The target is the Hica protein from Desulfolutivibrio sp.

Target sequence: MNRKHTRTLGEIFTKPTRASIRFDDAVGLFSALGGTVTQRAGSRVAFILAGKVLVLHRPHPSPVMDKGAVEDMRVFLSLCGINP

Starting nanobody, numbered sequentially along its chain: EVQLVESGGGLVQAGGSLRLFCAASGFSLSGKLTAWLRQAPGKRREWVALIGSRDDPNYADSVKDRFTISRDNAKNTVSLQMNSLKPEDTAIYFCARMDSSGKLLWGQGTQVTVSS

Computed backbone of the complex, before any changes:
């Protein structure tokens, strides 16, 4: 975990939910946490950690996650025992 | 007051089916991630399934192809259809959602017992 990963984790847990978090920054954070990120059909991306799976949709053309995706990742990280 | 209430549990023979319900009051499940977890006696609570904000379902490997998670926005419920049940599925089943303070909210649970 570096400074960028720590900032991204903090942003995911910030309320009100931000609409400015880049999807690829969330991918980088997830990999740094020891998770696996795999491409699925279409825009689907699977985030796998601690035997758990979350599917999110890669945003297009915007590089940022919508608020729903940020909230999904927040809950998922909490279920995996990850807190900021 | 916000609450999650699980229901639909019971005793069933191996190979049978059950449908669990997670009902929310005081908040909406629509567009929000909801998860099912379970806890067998003497075991840690383990993840079973989740349904994301866009209704994409995800399952633990041990239940994949046997369980189906779904959401009914009109009833403000999330359900778990459990088919081909095994004795290993015996547990208290909980639904979970993150509350406004950022903590996971759990229901009281519903007991599922699968006899061989």
């Amino acid at each position: 975990m570096n400074r960028k990963h720590t900032r991204t984790l903090g942003e995911i847990f910030t309320k009100p939910t931000r609409a400015s978090i880049r999807f690829d920054d969330a991918v980088g954070l997830f990999s740094a946490l020891g998770g696996t990120v795999t491409q699925r059909a279409g825009s689907r991306v699977a985030f796998i950690l601690a035997g758990k799976v979350l599917v999110l949709h890669r945003p297009h053309p915007s590089p940022v996650m919508d608020k729903g995706a940020v909230e999904d990742m927040r809950v998922f990280l909490s279920l995996c025992g990850i807190n900021p | 007051e916000v609450q999650l209430v699980e229901s639909g549990g019971g005793l069933v023979q191996a190979g049978g089916s059950l449908r669990l319900f997670c009902a929310a009051s005081g908040f909406s499940l629509s567009g929000k991630l909801t998860a099912w977890l379970r806890q067998a006696p003497g075991k840690r609570r383990e993840w079973v399934a989740l349904i994301g904000s866009r209704d994409d379902p995800n399952y633990a490997d041990s239940v994949k192809d046997r369980f189906t998670i779904s959401r009914d926005n009109a009833k403000n419920t999330v359900s778990l259809q459990m088919n081909s049940l095994k004795p290993e599925d015996t547990a208290i089943y909980f639904c979970a959602r993150m509350d406004s303070s950022g903590k996971l909210l759990w229901g009281q649970g519903t007991q599922v017992t699968v006899s061989s």

Every structure and effect described here is computed, and none has been confirmed by experiment.

## Trial 1: D56W

The binder's D56, in CDR2, forms a salt bridge with target R44, hydrogen-bonds to H57 and rests against V55. Once D56W is introduced, the predicted interaction weakens sharply, and the starting design remains the incumbent. The tryptophan still touches R44 and V55, but both polar bonds are gone and binder R54 loses target H57. Aromatic bulk seems a poor exchange for a carboxylate here.

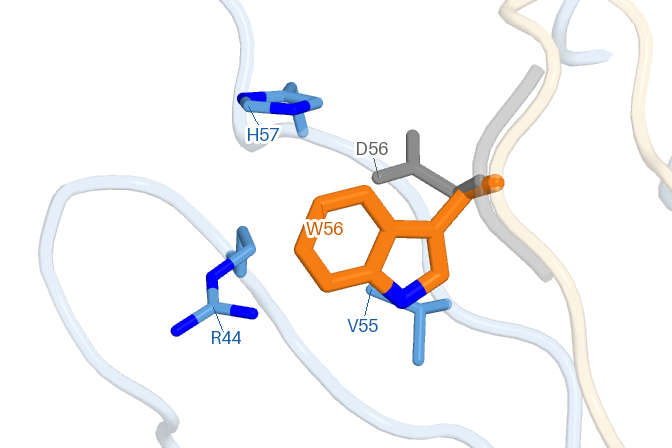
D56W beside target R44, V55 and H57, with the old side chain gray, the new one orange and target residues blue. These views use one predicted model apiece and draw its polar contacts as dashes; some don't hold up in repeat predictions, and the text doesn't count them.

## Trial 2: N58F

Binder N58, also in CDR2, lies along the target strand at V53, L54 and V55. After N58F, the predicted affinity is much lower, and the substitution is dropped. The variant has no reliable placement on the target. Although these neighbors are hydrophobic, there may be too little room for a rigid ring.

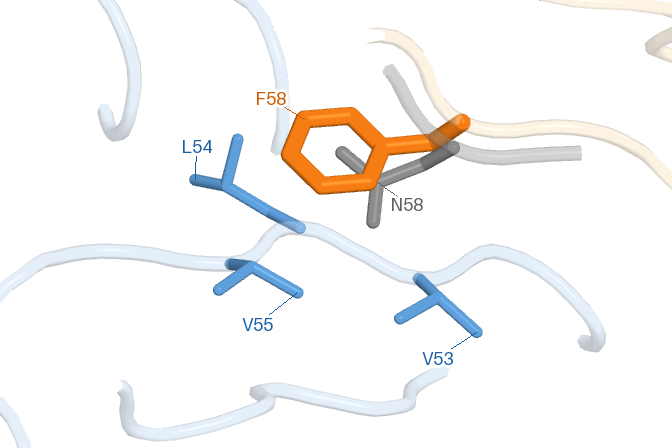
N58F with target V53, L54 and V55.

## Trial 3: K32L+S53N

Binder K32, in CDR1, makes a salt bridge with target E71. Binder S53, in CDR2, touches target G68 and hydrogen-bonds to D72, through its backbone as well as its side chain. Summary for K32L+S53N: a large predicted setback, so neither is kept. The leucine only grazes E71 and D72, while the asparagine stays against G68 and D72 with just the backbone bond. Either lost polar contact with this acidic stretch could be responsible.

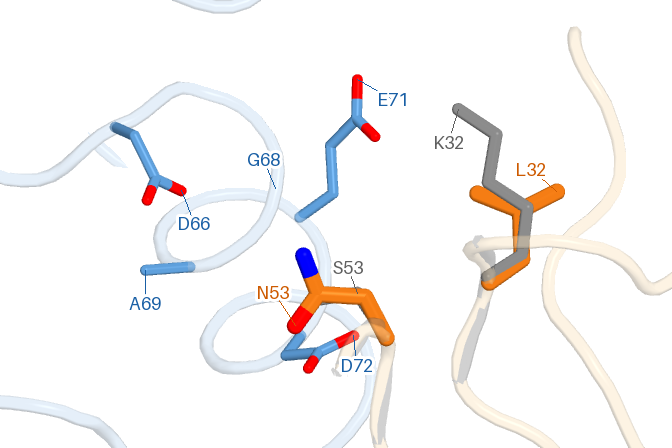
K32L+S53N with target D66, G68, A69, E71 and D72.

## Trial 4: R54K+G102L

Binder R54 leans on target H57, and binder G102, in CDR3, hardly reaches target K15. R54K+G102L leaves the modelled hold on the target tighter, and this variant becomes the incumbent. The lysine forms a salt bridge with target D66, and the leucine settles against target F13, K15 and R74. A phenyl ring and the aliphatic stems of two basic residues plausibly suit leucine, though this trial cannot divide the credit.

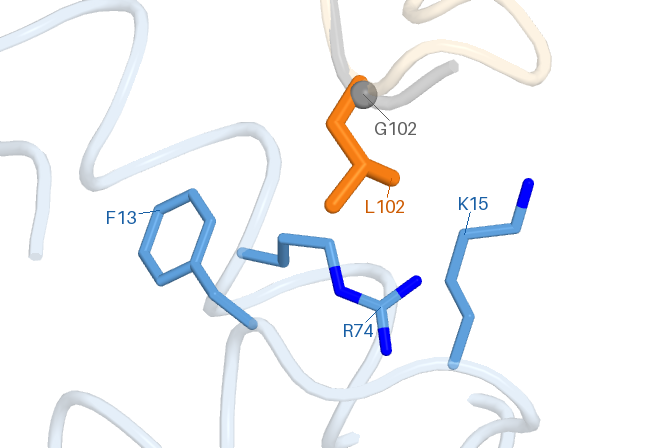
G102L with target F13, K15 and R74.

## Trial 5: L33R+L50M

Binder L33, in CDR1, and L50, in CDR2, sit against one target helix, the first at D72 and V75 and the second at F76. Under L33R+L50M, predicted affinity goes down steeply, and both leucines stay. No dependable binding arrangement emerges. Placing a charge against V75 may be costly, but the methionine could also contribute.

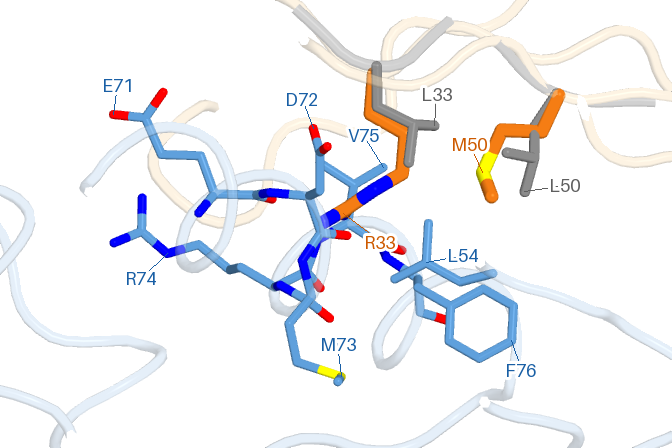
L33R+L50M laid onto the earlier design's pose, with target L54, E71, D72, M73, R74, V75 and F76.

## Trial 6: S28T

Binder S28, in CDR1, has no consistent contact with the target. Once S28T is introduced, the predicted interaction persists essentially unaltered, and the incumbent stands. Threonine makes no lasting contact either, so its extra methyl group probably has nothing to act on.

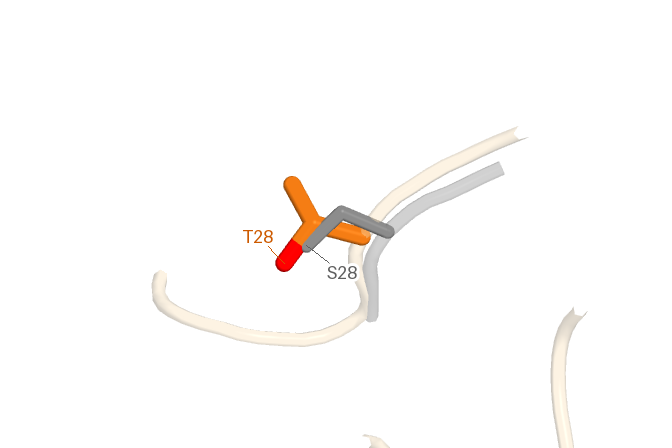
S28T, with no target residue near enough to be drawn.

## Trial 7: S100D

Binder S100, in CDR3, makes a backbone hydrogen bond to target K15. After S100D, the predicted affinity is higher, and the substitution joins the incumbent. Aspartate keeps the same bond and adds no new contact. General attraction to the nearby lysine may help, but no salt bridge appears.

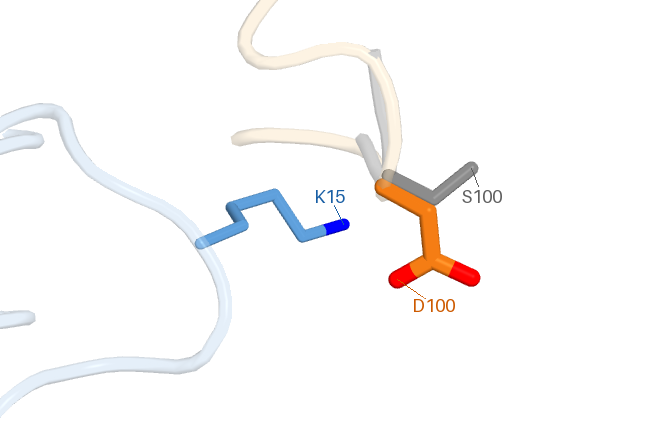
S100D with target K15.

## Trial 8: G52L

Binder G52, in CDR2, only brushes target D72. Summary for G52L: a predicted setback, and it is not adopted. The leucine reaches target L54 and D72, and binder N58 gains a hydrogen bond to the backbone of target V55. However, binder W47, D56 and N58 lose their links to target G51, H57 and V53, respectively. The branched hydrophobic side chain may gain its contacts by displacing its neighbors.

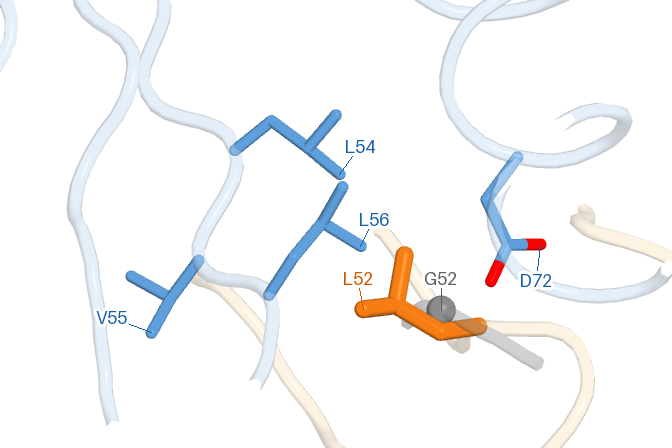
G52L with target L54, V55, L56 and D72.

## Trial 9: L33F

Binder L33 rests against D72 and V75 on the target helix. L33F leaves the modelled hold far looser than the incumbent's and is discarded. The variant finds no convincing position on the target. Phenylalanine is still hydrophobic, so size or shape is the likely problem, which could also apply to the arginine tried earlier.

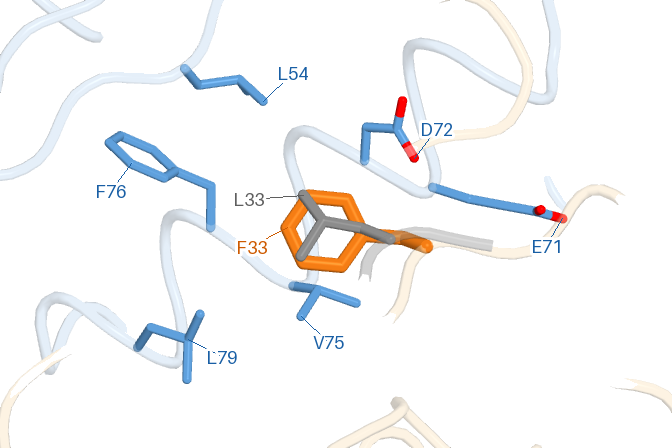
L33F with target L54, E71, D72, V75, F76 and L79.

## Trial 10: G52D+P57T

Binder G52 makes glancing contact with target D72, while binder P57, also in CDR2, has no stable partner. Under G52D+P57T, predicted affinity goes up, and the pair is carried forward. The aspartate lies against D72 despite their like charges, the threonine stays clear of the target, and binder D56 loses its hydrogen bond to target H57. These contacts do not explain the gain. Replacing a glycine and a proline may reshape the loop, but neither substitution can be credited alone.

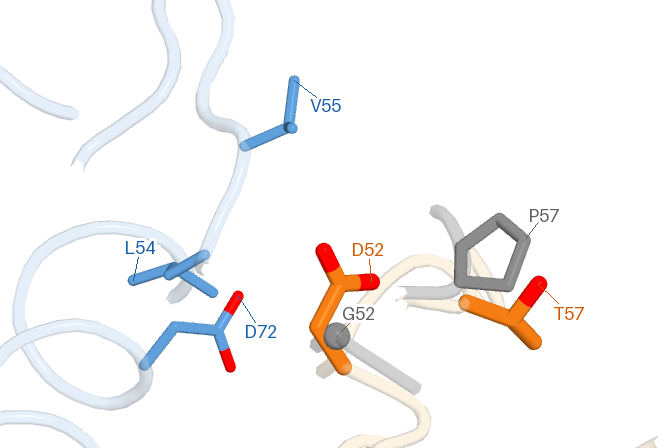
G52D+P57T with target L54, V55 and D72.

## Trial 11: N58E

In the incumbent, binder N58 touches target V53. Once N58E is introduced, the predicted interaction is about as strong as before, so asparagine stays. Glutamate reaches both V53 and V55, while binder D52 loses its packing against target D72. The position seems to accept a flexible polar side chain more readily than a ring.

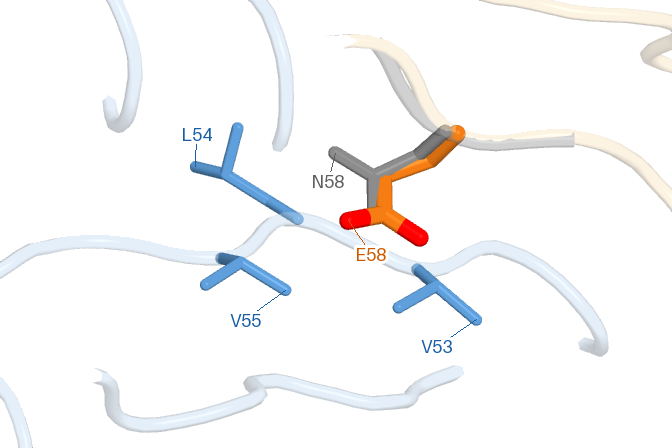
N58E with target V53, L54 and V55.

## Trial 12: S53R+L102I

Binder S53 hydrogen-bonds to target D72, and binder L102 nestles against target F13, K15 and R74. After S53R+L102I, the predicted affinity is far lower, and the incumbent is retained. The complex cannot be modelled with confidence. Arginine complements D72 in charge but may be too long for serine's place, and isoleucine's different branching could also interfere.

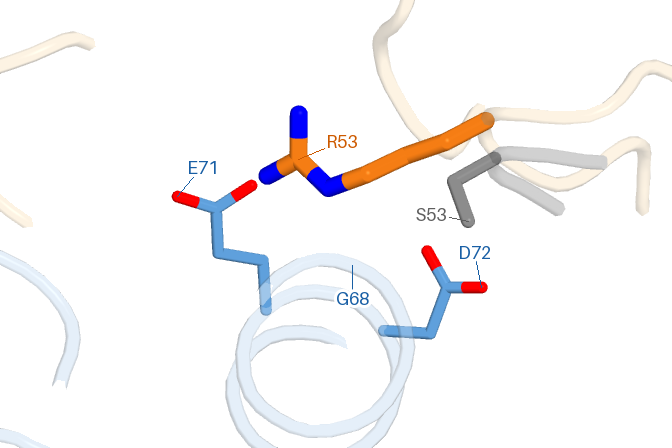
S53R with target G68, E71 and D72.

## Trial 13: D52K+S53P

Binder D52 sits close to target D72, to which binder S53 is hydrogen-bonded. Summary for D52K+S53P: a severe predicted setback, and both are set aside. The binder's placement becomes uncertain. Proline has neither a hydroxyl nor a backbone NH to donate to D72, which may outweigh any benefit of reversing the neighboring charge. The lysine's own effect is unknown.

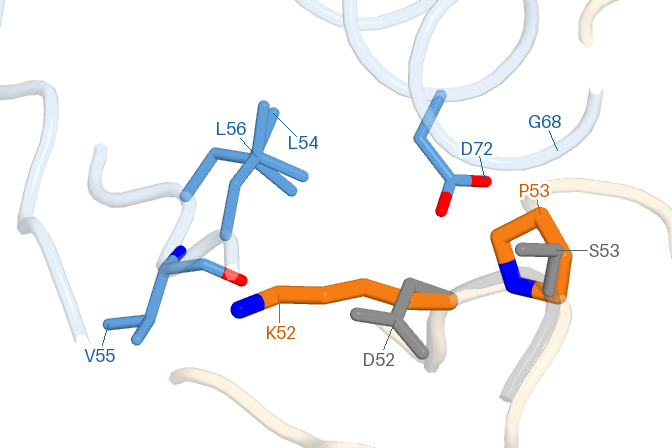
D52K+S53P laid onto the earlier design's pose, with target L54, V55, L56, G68 and D72.

## Trial 14: M98Y

Binder M98, in CDR3, lies against target R74 and V75. M98Y leaves the predicted hold much looser, so methionine stays. Tyrosine keeps both contacts and adds target S78, but binder A35 comes away from target L79 and binder D52 from target D72. The stiff ring may prop the surfaces apart where a flexible chain lets them close.

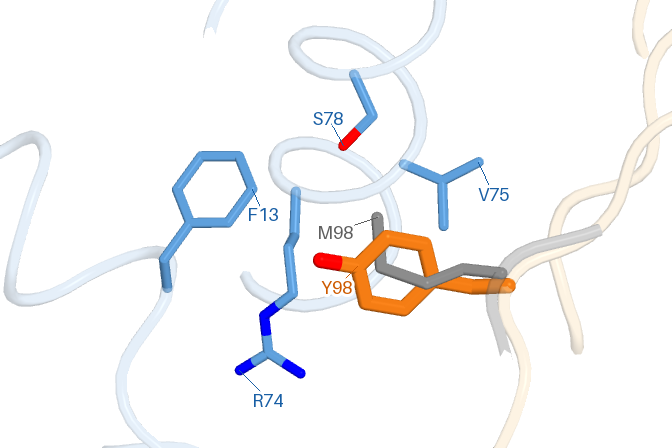
M98Y with target F13, R74, V75 and S78.

## Trial 15: S53Y+L104N

Binder S53 bonds to target D72, and binder L104, in CDR3, covers target S78 and L79. Under S53Y+L104N, computed affinity falls markedly, and the pair is rejected. No trustworthy docked structure results. Tyrosine may crowd the serine site, and asparagine puts a polar group against L79; either could suffice.

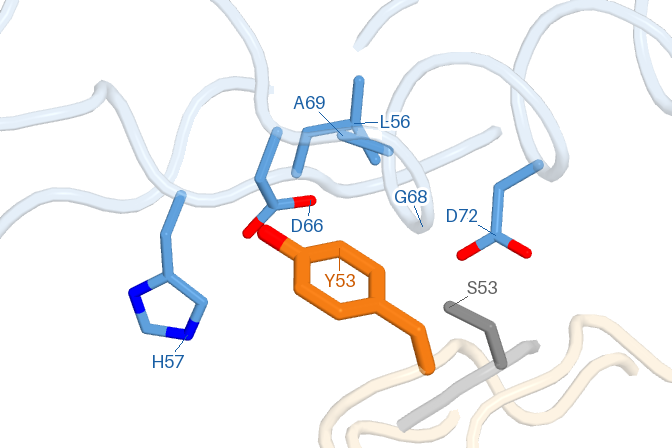
S53Y with target L56, H57, D66, G68, A69 and D72.

## Trial 16: L104Q

Binder L104 meets S78 and L79 near the end of the target helix. Once L104Q is introduced, the predicted interaction weakens greatly, and leucine is retained. The variant has no well-defined binding position. With only this residue changed, an amide appears to be a poor replacement for the leucine's hydrophobic fit against L79.

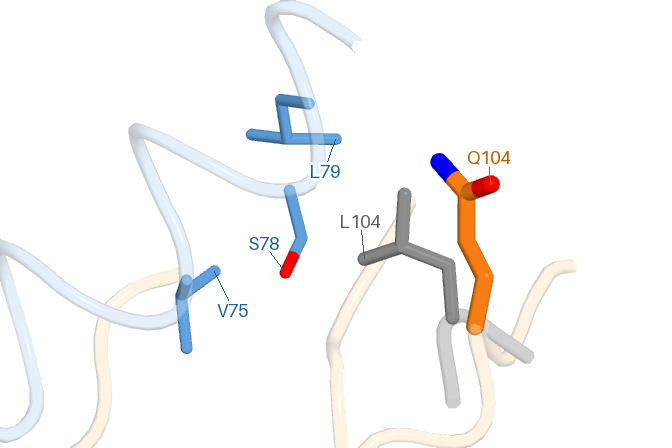
L104Q with target V75, S78 and L79.

## Trial 17: K54L+N58S

Binder K54 forms a salt bridge with target D66, and binder N58 touches target V53. After K54L+N58S, the predicted affinity is lower, and neither is kept. The new leucine has no sustained target contact, while the serine stays against V53 and hydrogen-bonds to its backbone. Losing a positive charge near the acidic target residues may be the cost, although the serine cannot be ruled out.

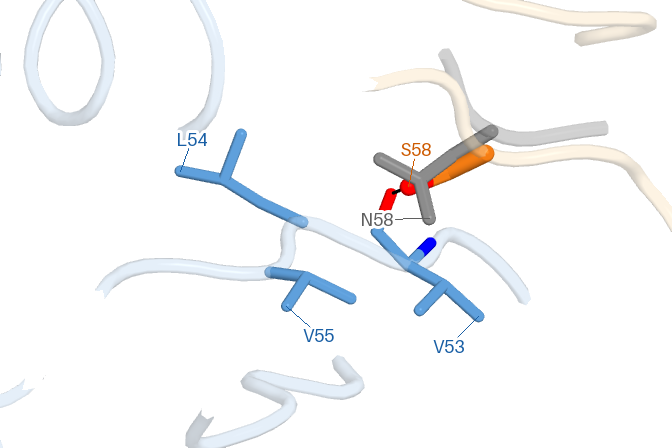
N58S with target V53, L54 and V55.

## Trial 18: K54R

Binder K54 pairs with target D66, and this substitution restores the starting residue. Summary for K54R: a neutral change in predicted affinity, so the incumbent keeps lysine. Arginine lacks the salt bridge and only skims target H57. That particular bridge therefore seems dispensable, which suggests that G102L supplied most of the gain in trial 4.

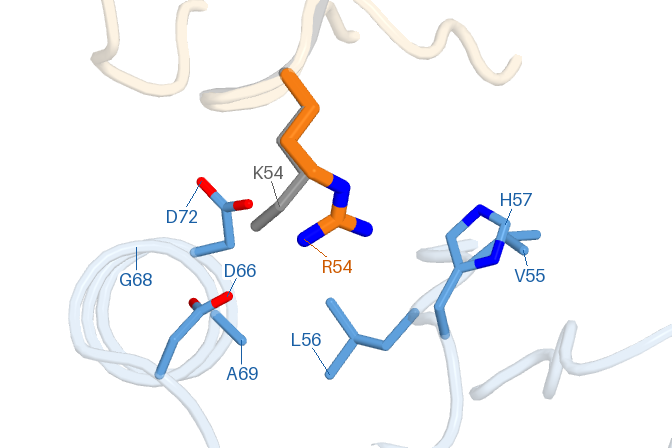
K54R with target V55, L56, H57, D66, G68, A69 and D72.

## Trial 19: L104Y

Binder L104 lies across target S78 and L79. L104Y leaves the modelled hold far looser, and the incumbent is unchanged. Again the binder cannot be placed reliably. Together with the amide variants, this suggests that the site needs both leucine's nonpolar character and its moderate size.

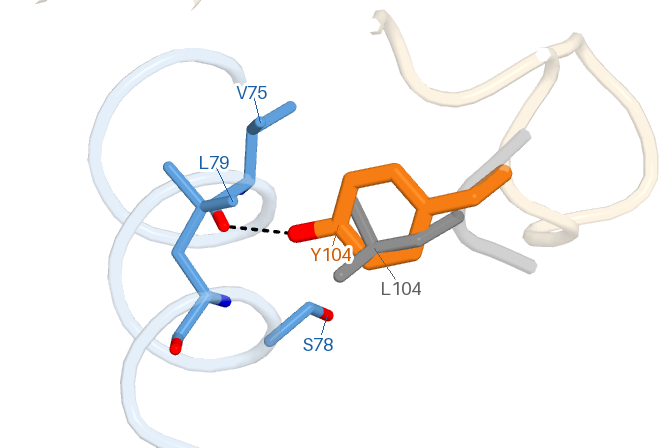
L104Y with target V75, S78 and L79.

## The resulting design

The best design carries G52D+R54K+P57T+S100D+G102L. It is predicted to bind far better than the starting nanobody, with a confidently modelled interface.

Final sequence: EVQLVESGGGLVQAGGSLRLFCAASGFSLSGKLTAWLRQAPGKRREWVALIDSKDDTNYADSVKDRFTISRDNAKNTVSLQMNSLKPEDTAIYFCARMDDSLKLLWGQGTQVTVSS

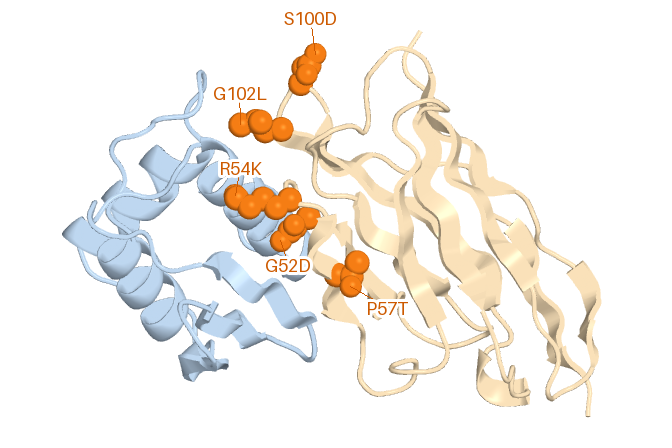
The whole final complex, with the target pale blue, the binder pale orange and side chains that differ from the start as orange spheres.

## What the predictions favor

The predictions favor nonpolar side chains of moderate size along the target helix: binder L33 against D72 and V75, M98 against R74 and V75, and L104 against S78 and L79. Binder L50 on target F76 and A35 on target L79 complete this surface, though neither is varied alone. Leucine at binder position 102 extends the interface to target F13, K15 and R74, and aspartate is preferred over serine at position 100, beside K15.

The target's acidic residues appear to want polar partners: binder K32 for E71 and the small S53 for D72. Every variant that replaces either fares much worse, although always with a second substitution present. Lysine and arginine serve about equally at binder position 54. Along the target strand, asparagine or glutamate suits binder position 58, and framework W47, never varied, covers target G51, K52 and V53. Binder D52 and T57 are favored as a pair, for reasons the contacts leave open.

The predictions argue against the aromatic replacements tried at binder positions 33, 56, 58, 98 and 104, against leucine at 52, and against an amide at 104. Added contacts appear to be of little use when they displace those the binder already makes.